Shaping a minibinder against a putative pterin-4-alpha-carbinolamine dehydratase

The target is a small protein annotated as a putative pterin-4-alpha-carbinolamine dehydratase. Its site consists mainly of a helix and a neighbouring beta strand. Every structure here is computed, and every outcome reflects how a modelled interface scores, so nothing is measured.

Target sequence: MKLSEENCRPIEKGERPLSGSEVQELSREVPGWAQRNAAIEREFSFKDFSEAMEFVNTVAGLAASEDHHPDISIMYNKVGLRLETHKIGGLSRNDFILAAKIDEMKAH

Starting binder, 89 residues: MKKYRVKAIAIVGDEKKLLLDGMVEMSKNGKLKIGNEEFDFDRFLSKAPLIIAKKYNAENIFLHAEFFDEDGRLFATIDAPFTLEELEQ

This is the structural model for those sequences.
Amino acid sequence: MKLSEENCRPIEKGERPLSGSEVQELSREVPGWAQRNAAIEREFSFKDFSEAMEFVNTVAGLAASEDHHPDISIMYNKVGLRLETHKIGGLSRNDFILAAKIDEMKAH
Amino acid sequence: MKKYRVKAIAIVGDEKKLLLDGMVEMSKNGKLKIGNEEFDFDRFLSKAPLIIAKKYNAENIFLHAEFFDEDGRLFATIDAPFTLEELEQ
């Protein structure tokens, strides 16, 4: 099953972040996302501010349905998304599931 | 519909002008609800800087906005420069 077909799950108390090797393996599924410290990030570019905001609104809807939310940085026509799991101070499978779903939105 | 706190300012020259500081509700369609009124979020943010730019006869304006979740954590920012010509188009 593709990552994008999975759903985020609630993070359990005491759960540890993914290991470096787990992150490396999952990152192959979302090659446009770069690892930055304890997070993965990707920047998207659009025609103008209005189109960037439409994308952000769609991402916000997805995040609400999965109950997992990226940090969003909007720089006029560019949208930076940063995914991490704050509860565990690192990356979880949820970060990669959401990244894969976001990638499929842009592809279509 | 989720509730967020939004702090939005316009920067005109060296001065910061408050546009919004309060609790808002956002729908999946990007509509912003303040009290009983619903706004197109992107048009609200772009329109307010235009009003300020005209009031102070400023050629350039910078929009900065910060969004905080229910736990008070900053989860989104907007940083967007506008020129008066761009806003008037």

At the start, binder Phe75, Thr77 and Asp79 form backbone hydrogen bonds along target Ile72, Ile74 and Tyr76, pairing strand with strand. Between them, binder Ala76, Ile78 and Ala80 face hydrophobic target side chains. Binder helix residues Phe41 and Asp42 rest on target Met53, while binder Arg73 forms a salt bridge with target Asp71 and a hydrogen bond to target His86.

The first design, Glu37Gly + Asp79Glu, scores about level with the start, which remains the running best. Position 37 has no lasting target contact either way, and glutamate at 79 keeps the backbone bonds to target Ile74 and Tyr76.

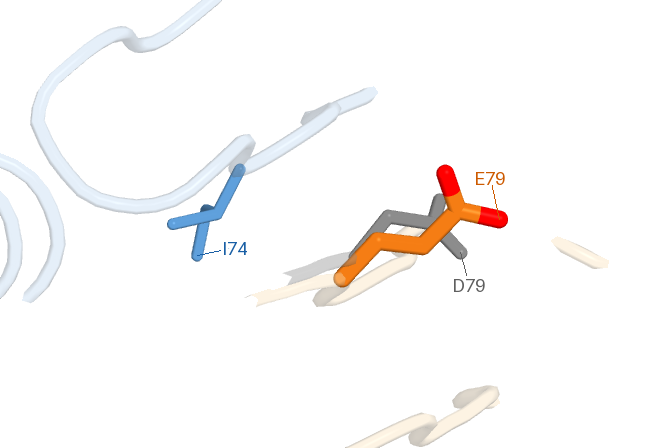
Asp79Glu is shown with the old side chain in gray, the new one in orange and target Ile74 in blue. These views use one predicted model apiece and draw its polar contacts as dashes; the discussion ignores those that don't recur across predictions.

Ala76Phe scores below the start. The ring reaches target Ile74 as well as Ile72, and binder Thr77 gains a hydrogen bond to target Ser73. These added contacts do not explain the loss, though the space may suit only a small side chain.

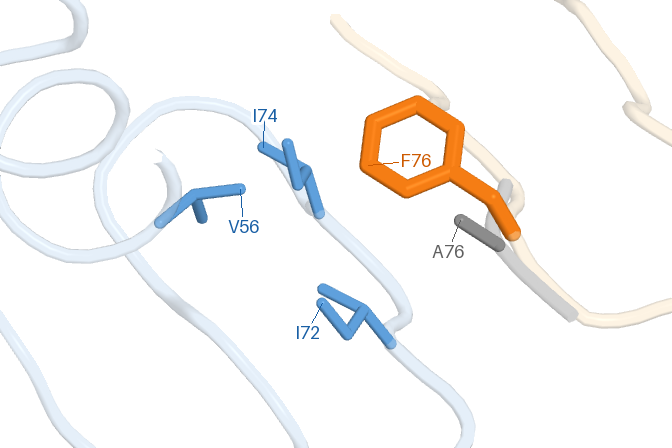
Ala76Phe is shown with target Val56, Ile72 and Ile74.

Ala76Glu + Asp79Asn is predicted to weaken binding greatly, and the binder cannot be placed reliably. A charge where alanine met target Ile72 is a plausible cost, but the mutations are not separated.

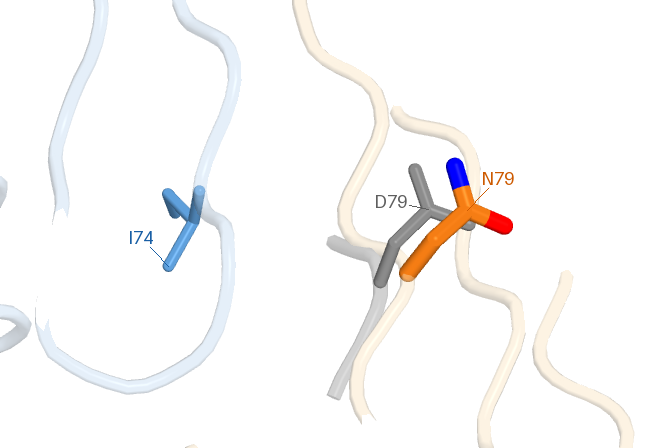
Asp79Asn appears beside target Ile74.

Thr77Lys scores below the running best. Lysine keeps the backbone bonds to target Ile72 and Ile74 and also leans on target Ser73. Perhaps beta-branched threonine is better at holding the strand extended.

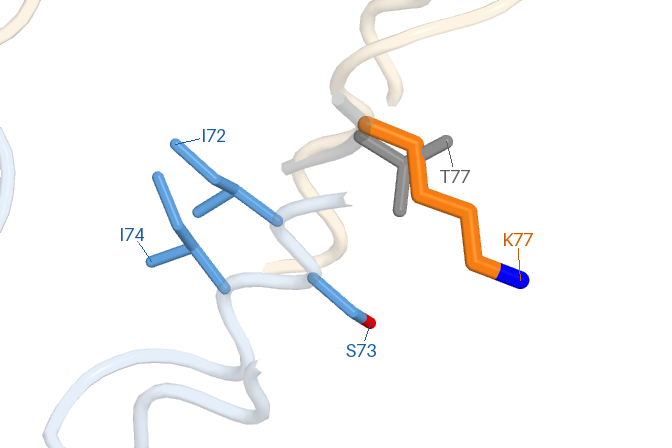
Thr77Lys is drawn with target Ile72, Ser73 and Ile74.

Met26Gly + Ile78Lys is predicted to weaken binding, leaving the pose uncertain. Binder Met26 only grazed target Asn57, whereas Ile78 sat among target Phe49, Met53 and Ile74. Burying lysine there is probably costly, although glycine could also loosen the binder's sheet.

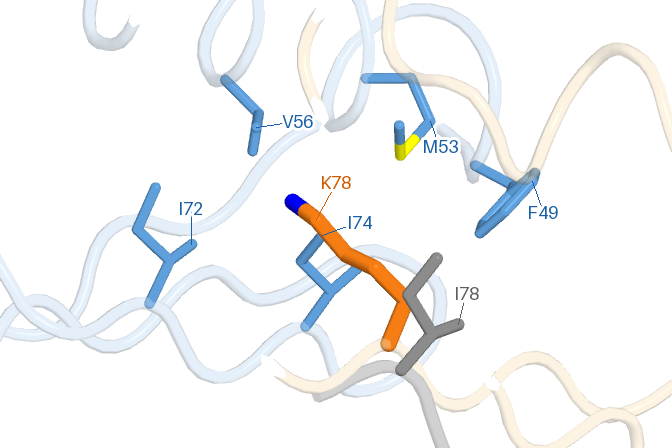
Ile78Lys is shown with target Phe49, Met53 and Ile74.

Lys28Tyr + Phe41Met leaves the score essentially unchanged and is not kept. Loop position 28 loses a faint contact with target Gly61, and position 41 trades packing on target Met53 for a light touch on Asn57. That packing appears dispensable here.

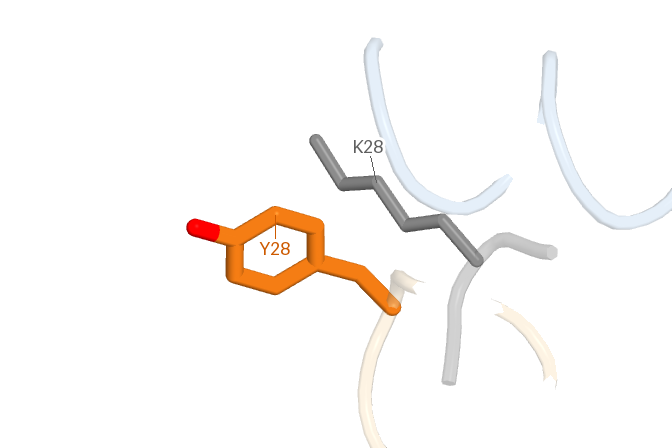
Lys28Tyr is shown with no target residue near enough to draw.

Gly30Leu + Asp79Glu scores far below the running best, with no dependable pose. Since Glu79 was tolerated earlier, suspicion falls on Leu30. The original glycine hardly met target Asn57, so the trouble may be crowding within the binder.

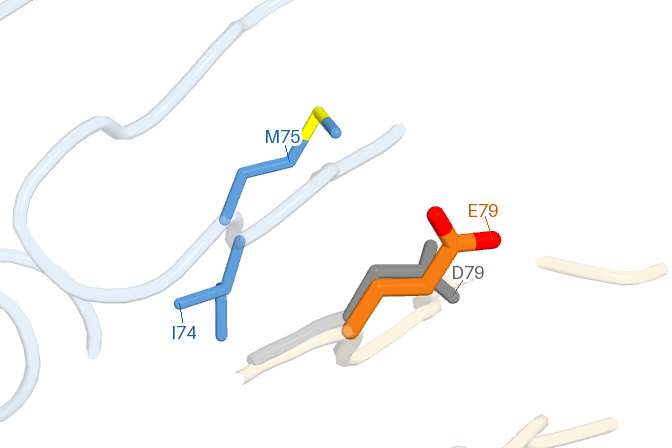
Asp79Glu appears with target Ile74 and Met75.

Leu74Phe is predicted to weaken binding sharply, and no clear placement emerges. This loop leucine only brushed target Asp71, so its contacts do not account for the drop.

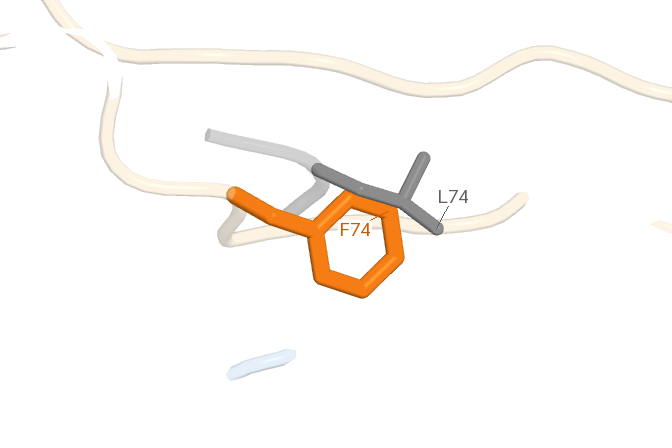
Leu74Phe is shown with no target residue in drawing range.

Ala76Phe + Asp79Phe scores below the running best. With the pose uncertain, neither packing on target Ile72 nor pairing with target Ile74 and Tyr76 can be confirmed. Phe76 was already unfavourable alone, so Phe79's share is unclear.

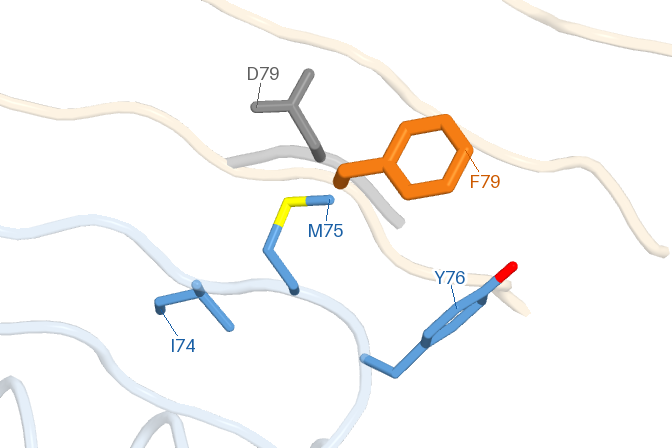
Asp79Phe is drawn with target Ile74, Met75 and Tyr76.

Asp42Gly + Phe82Leu scores above the start and becomes the running best. Position 42 now only skims target Met53 and Asn57, while Leu82 reaches target Phe49 as well as Tyr76. Binder Phe41 gains packing on target Val56 and a backbone hydrogen bond to target Asn57, and binder Pro81 meets target Tyr76. Smaller side chains may let the binder settle closer, though neither mutation can be credited alone.

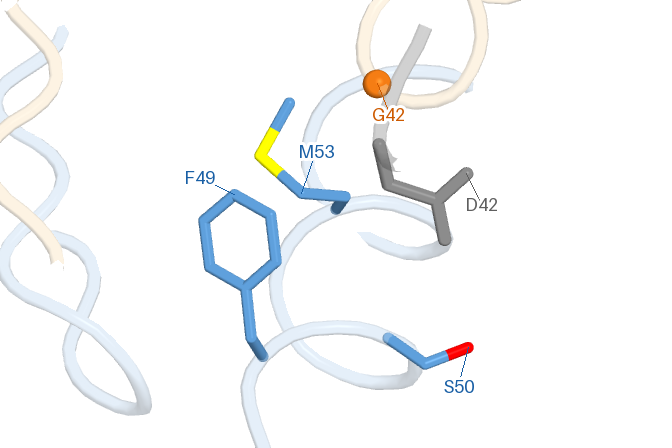
Asp42Gly is shown with target Phe49, Ser50 and Met53.

Phe39Met + Ile78Val is predicted to strengthen binding greatly, and both mutations are carried forward. Position 39 makes no persistent target contact before or after. Valine at 78 keeps target Ile74 but gives up Phe49, while binder Leu45 comes to rest on target Met53. A shorter hydrophobic side chain may improve the fit, or Met39 may act through the binder's fold.

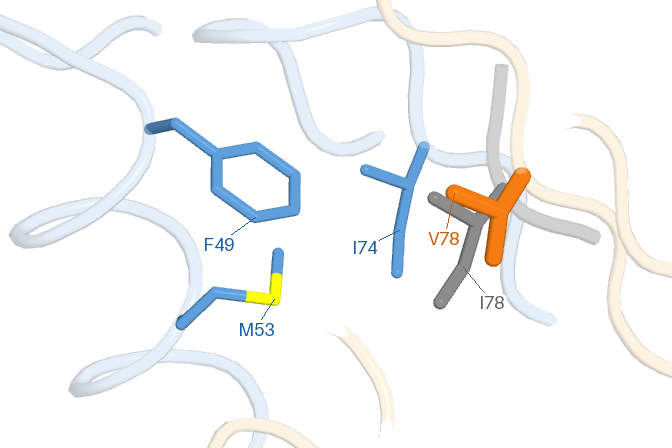
Ile78Val appears with target Phe49, Met53 and Ile74.

Gly42Ala scores below this new running best. Glycine had by now formed a backbone hydrogen bond to target Asn57, which alanine exchanges for contact with target Met53. Like the original aspartate, even a methyl group may hold the helices apart.

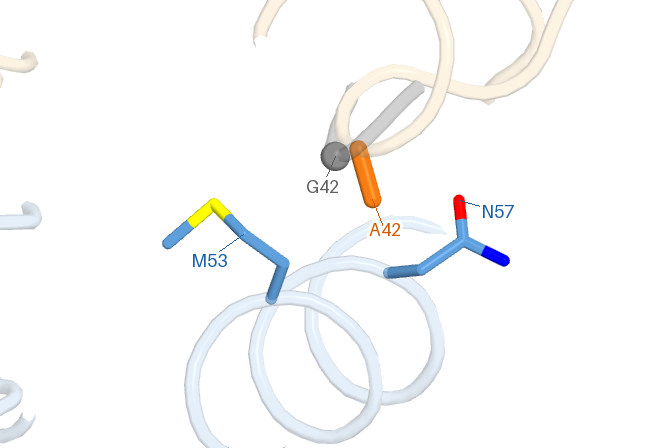
Gly42Ala is drawn with target Met53 and Asn57.

Leu45Met + Arg73Tyr is predicted to weaken binding. Met45 adds target Phe49 to its Met53 contact, and nearby packing increases. Tyr73 still touches target Asp71 and His86 and hydrogen bonds to the former, but the salt bridge and the hydrogen bond to His86 disappear. Losing the charge pair may outweigh the extra packing.

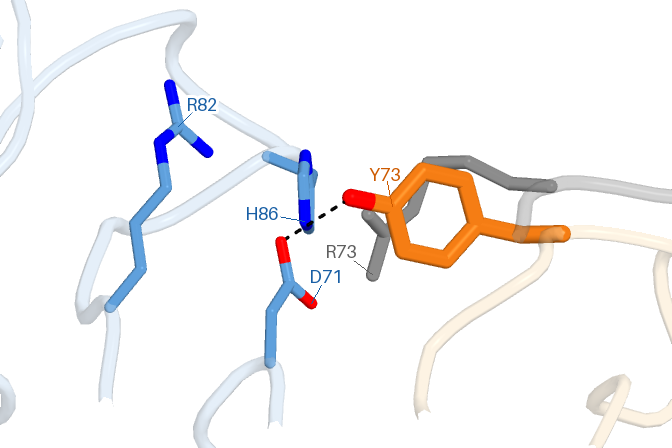
Arg73Tyr is shown with target Asp71, Arg82 and His86.

Phe41Trp scores above the running best and replaces it. The larger ring keeps target Val56 and extends to Ala60, while the backbone bond to target Asn57 stays. Binder Asp40 gains a hydrogen bond to that asparagine as Gly42 loses its own, and binder Leu45 eases off target Met53. Broader coverage of the target helix probably outweighs these losses.

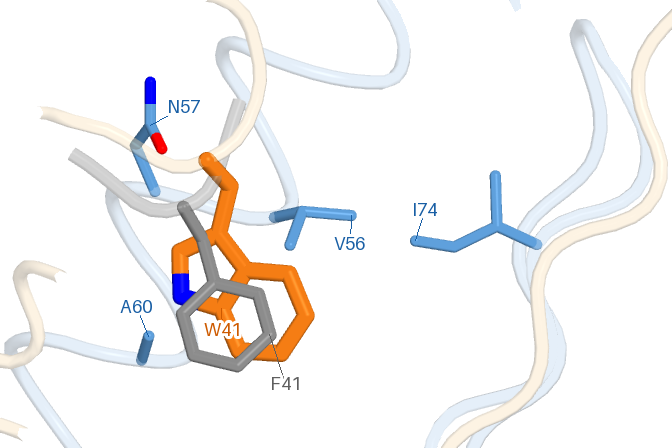
Phe41Trp appears with target Val56, Asn57, Ala60 and Ile74.

Ser46Tyr + Pro81Leu scores far below the running best. Tyrosine presses on target Phe49, which serine scarcely reached, and other contacts form, but Leu81 largely loses proline's hold on target Tyr76. Proline may shape the end of the strand, or tyrosine may be too bulky.

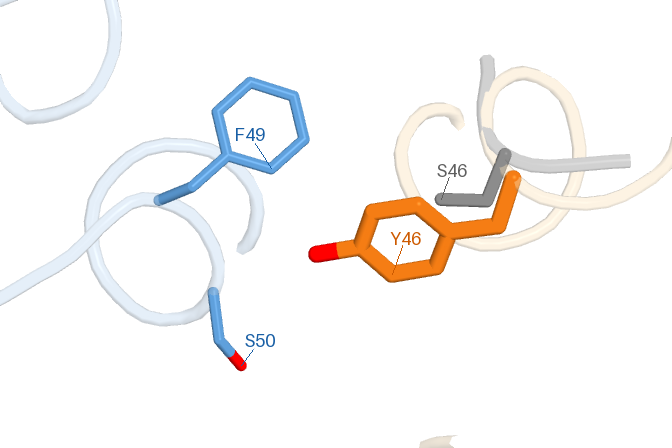
Ser46Tyr is drawn with target Phe49 and Ser50.

Leu45Arg + Pro81Ile is predicted to weaken binding severely, with no trustworthy pose. It puts a charge where leucine lay near hydrophobic target Met53 and Ile74, and again removes the proline beside target Tyr76. Either could be responsible.

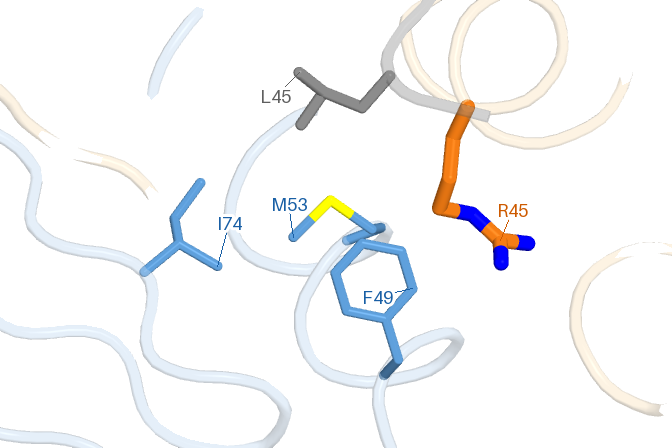
Leu45Arg is shown with target Phe49, Met53 and Ile74.

Trp41Phe + Val78Ser scores far below the running best. Phenylalanine gives up target Ala60 and restores the earlier helix contacts, while serine still touches target Ile74. The fall exceeds tryptophan's earlier gain, suggesting that a polar residue at 78 carries its own cost.

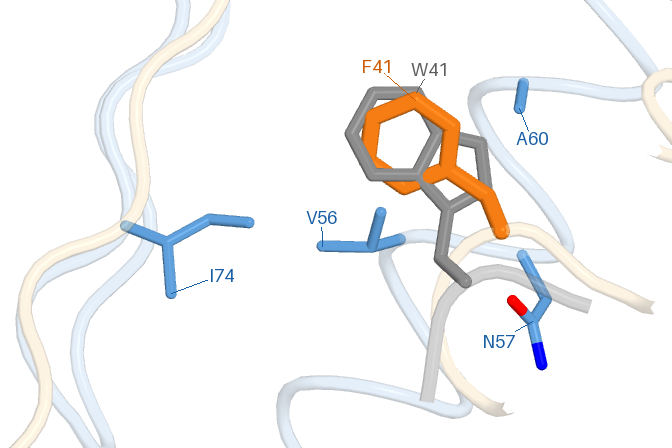
Trp41Phe appears with target Val56, Asn57, Ala60 and Ile74.

Arg73Thr + Pro81Trp is predicted to weaken binding. Threonine loses target Asp71 and His86 and only grazes Lys87. The binder shifts: Trp81 pairs its backbone with target Ile74 and Tyr76 and lies against Met75, while binder Phe75 and Thr77 lose their bonds to target Ile72 and Ile74, respectively, and binder Trp41 leaves target Val56. The strands seem to slip out of register, and new contacts elsewhere do not compensate.

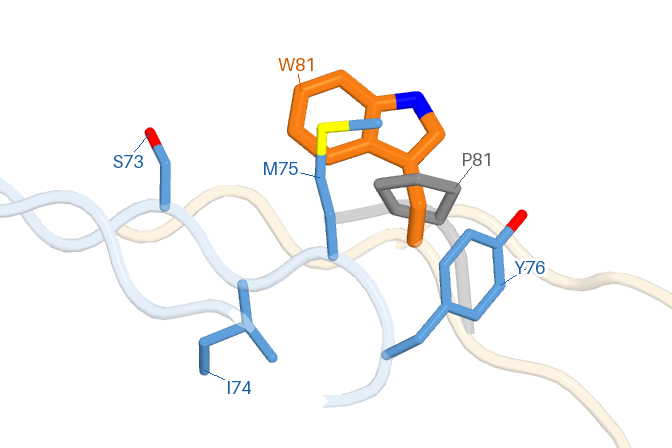
Pro81Trp is drawn with target Ser73, Ile74, Met75 and Tyr76.

The best design overall is Phe39Met + Phe41Trp + Asp42Gly + Ile78Val + Phe82Leu. It scores far above the start, and its interface is confidently predicted.

Final sequence: MKKYRVKAIAIVGDEKKLLLDGMVEMSKNGKLKIGNEEMDWGRFLSKAPLIIAKKYNAENIFLHAEFFDEDGRLFATVDAPLTLEELEQ

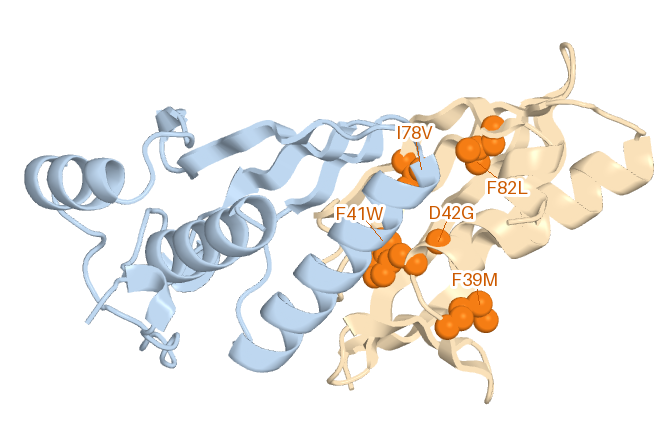
The final complex has the target in pale blue, the binder in pale orange and the changed side chains as orange spheres.

Against this target, the predictions favour a binder strand whose positions 75, 77 and 79 pair with the backbone of target Ile72, Ile74 and Tyr76. Along that binder strand they favour small alanine at 76, threonine at 77 and a compact hydrophobic residue such as valine at 78, followed by Ala80, Pro81 and Leu82 around target Phe49 and Tyr76. On the binder helix they favour tryptophan at 41, covering target Val56 and Ala60, and glycine at 42. Polar contacts complete the interface, with binder Asp40 at target Asn57 and binder Arg73 at target Asp71 and His86.

The predictions disfavour phenylalanine at binder positions 74 and 76, lysine at 77 and even alanine at 42. Less certainly, because the evidence comes from paired mutations, they argue against leucine at 30, charge at 45 or 76, polar residues at 78, and replacing Arg73 or Pro81. Extra contacts alone are a poor guide to predicted binding here.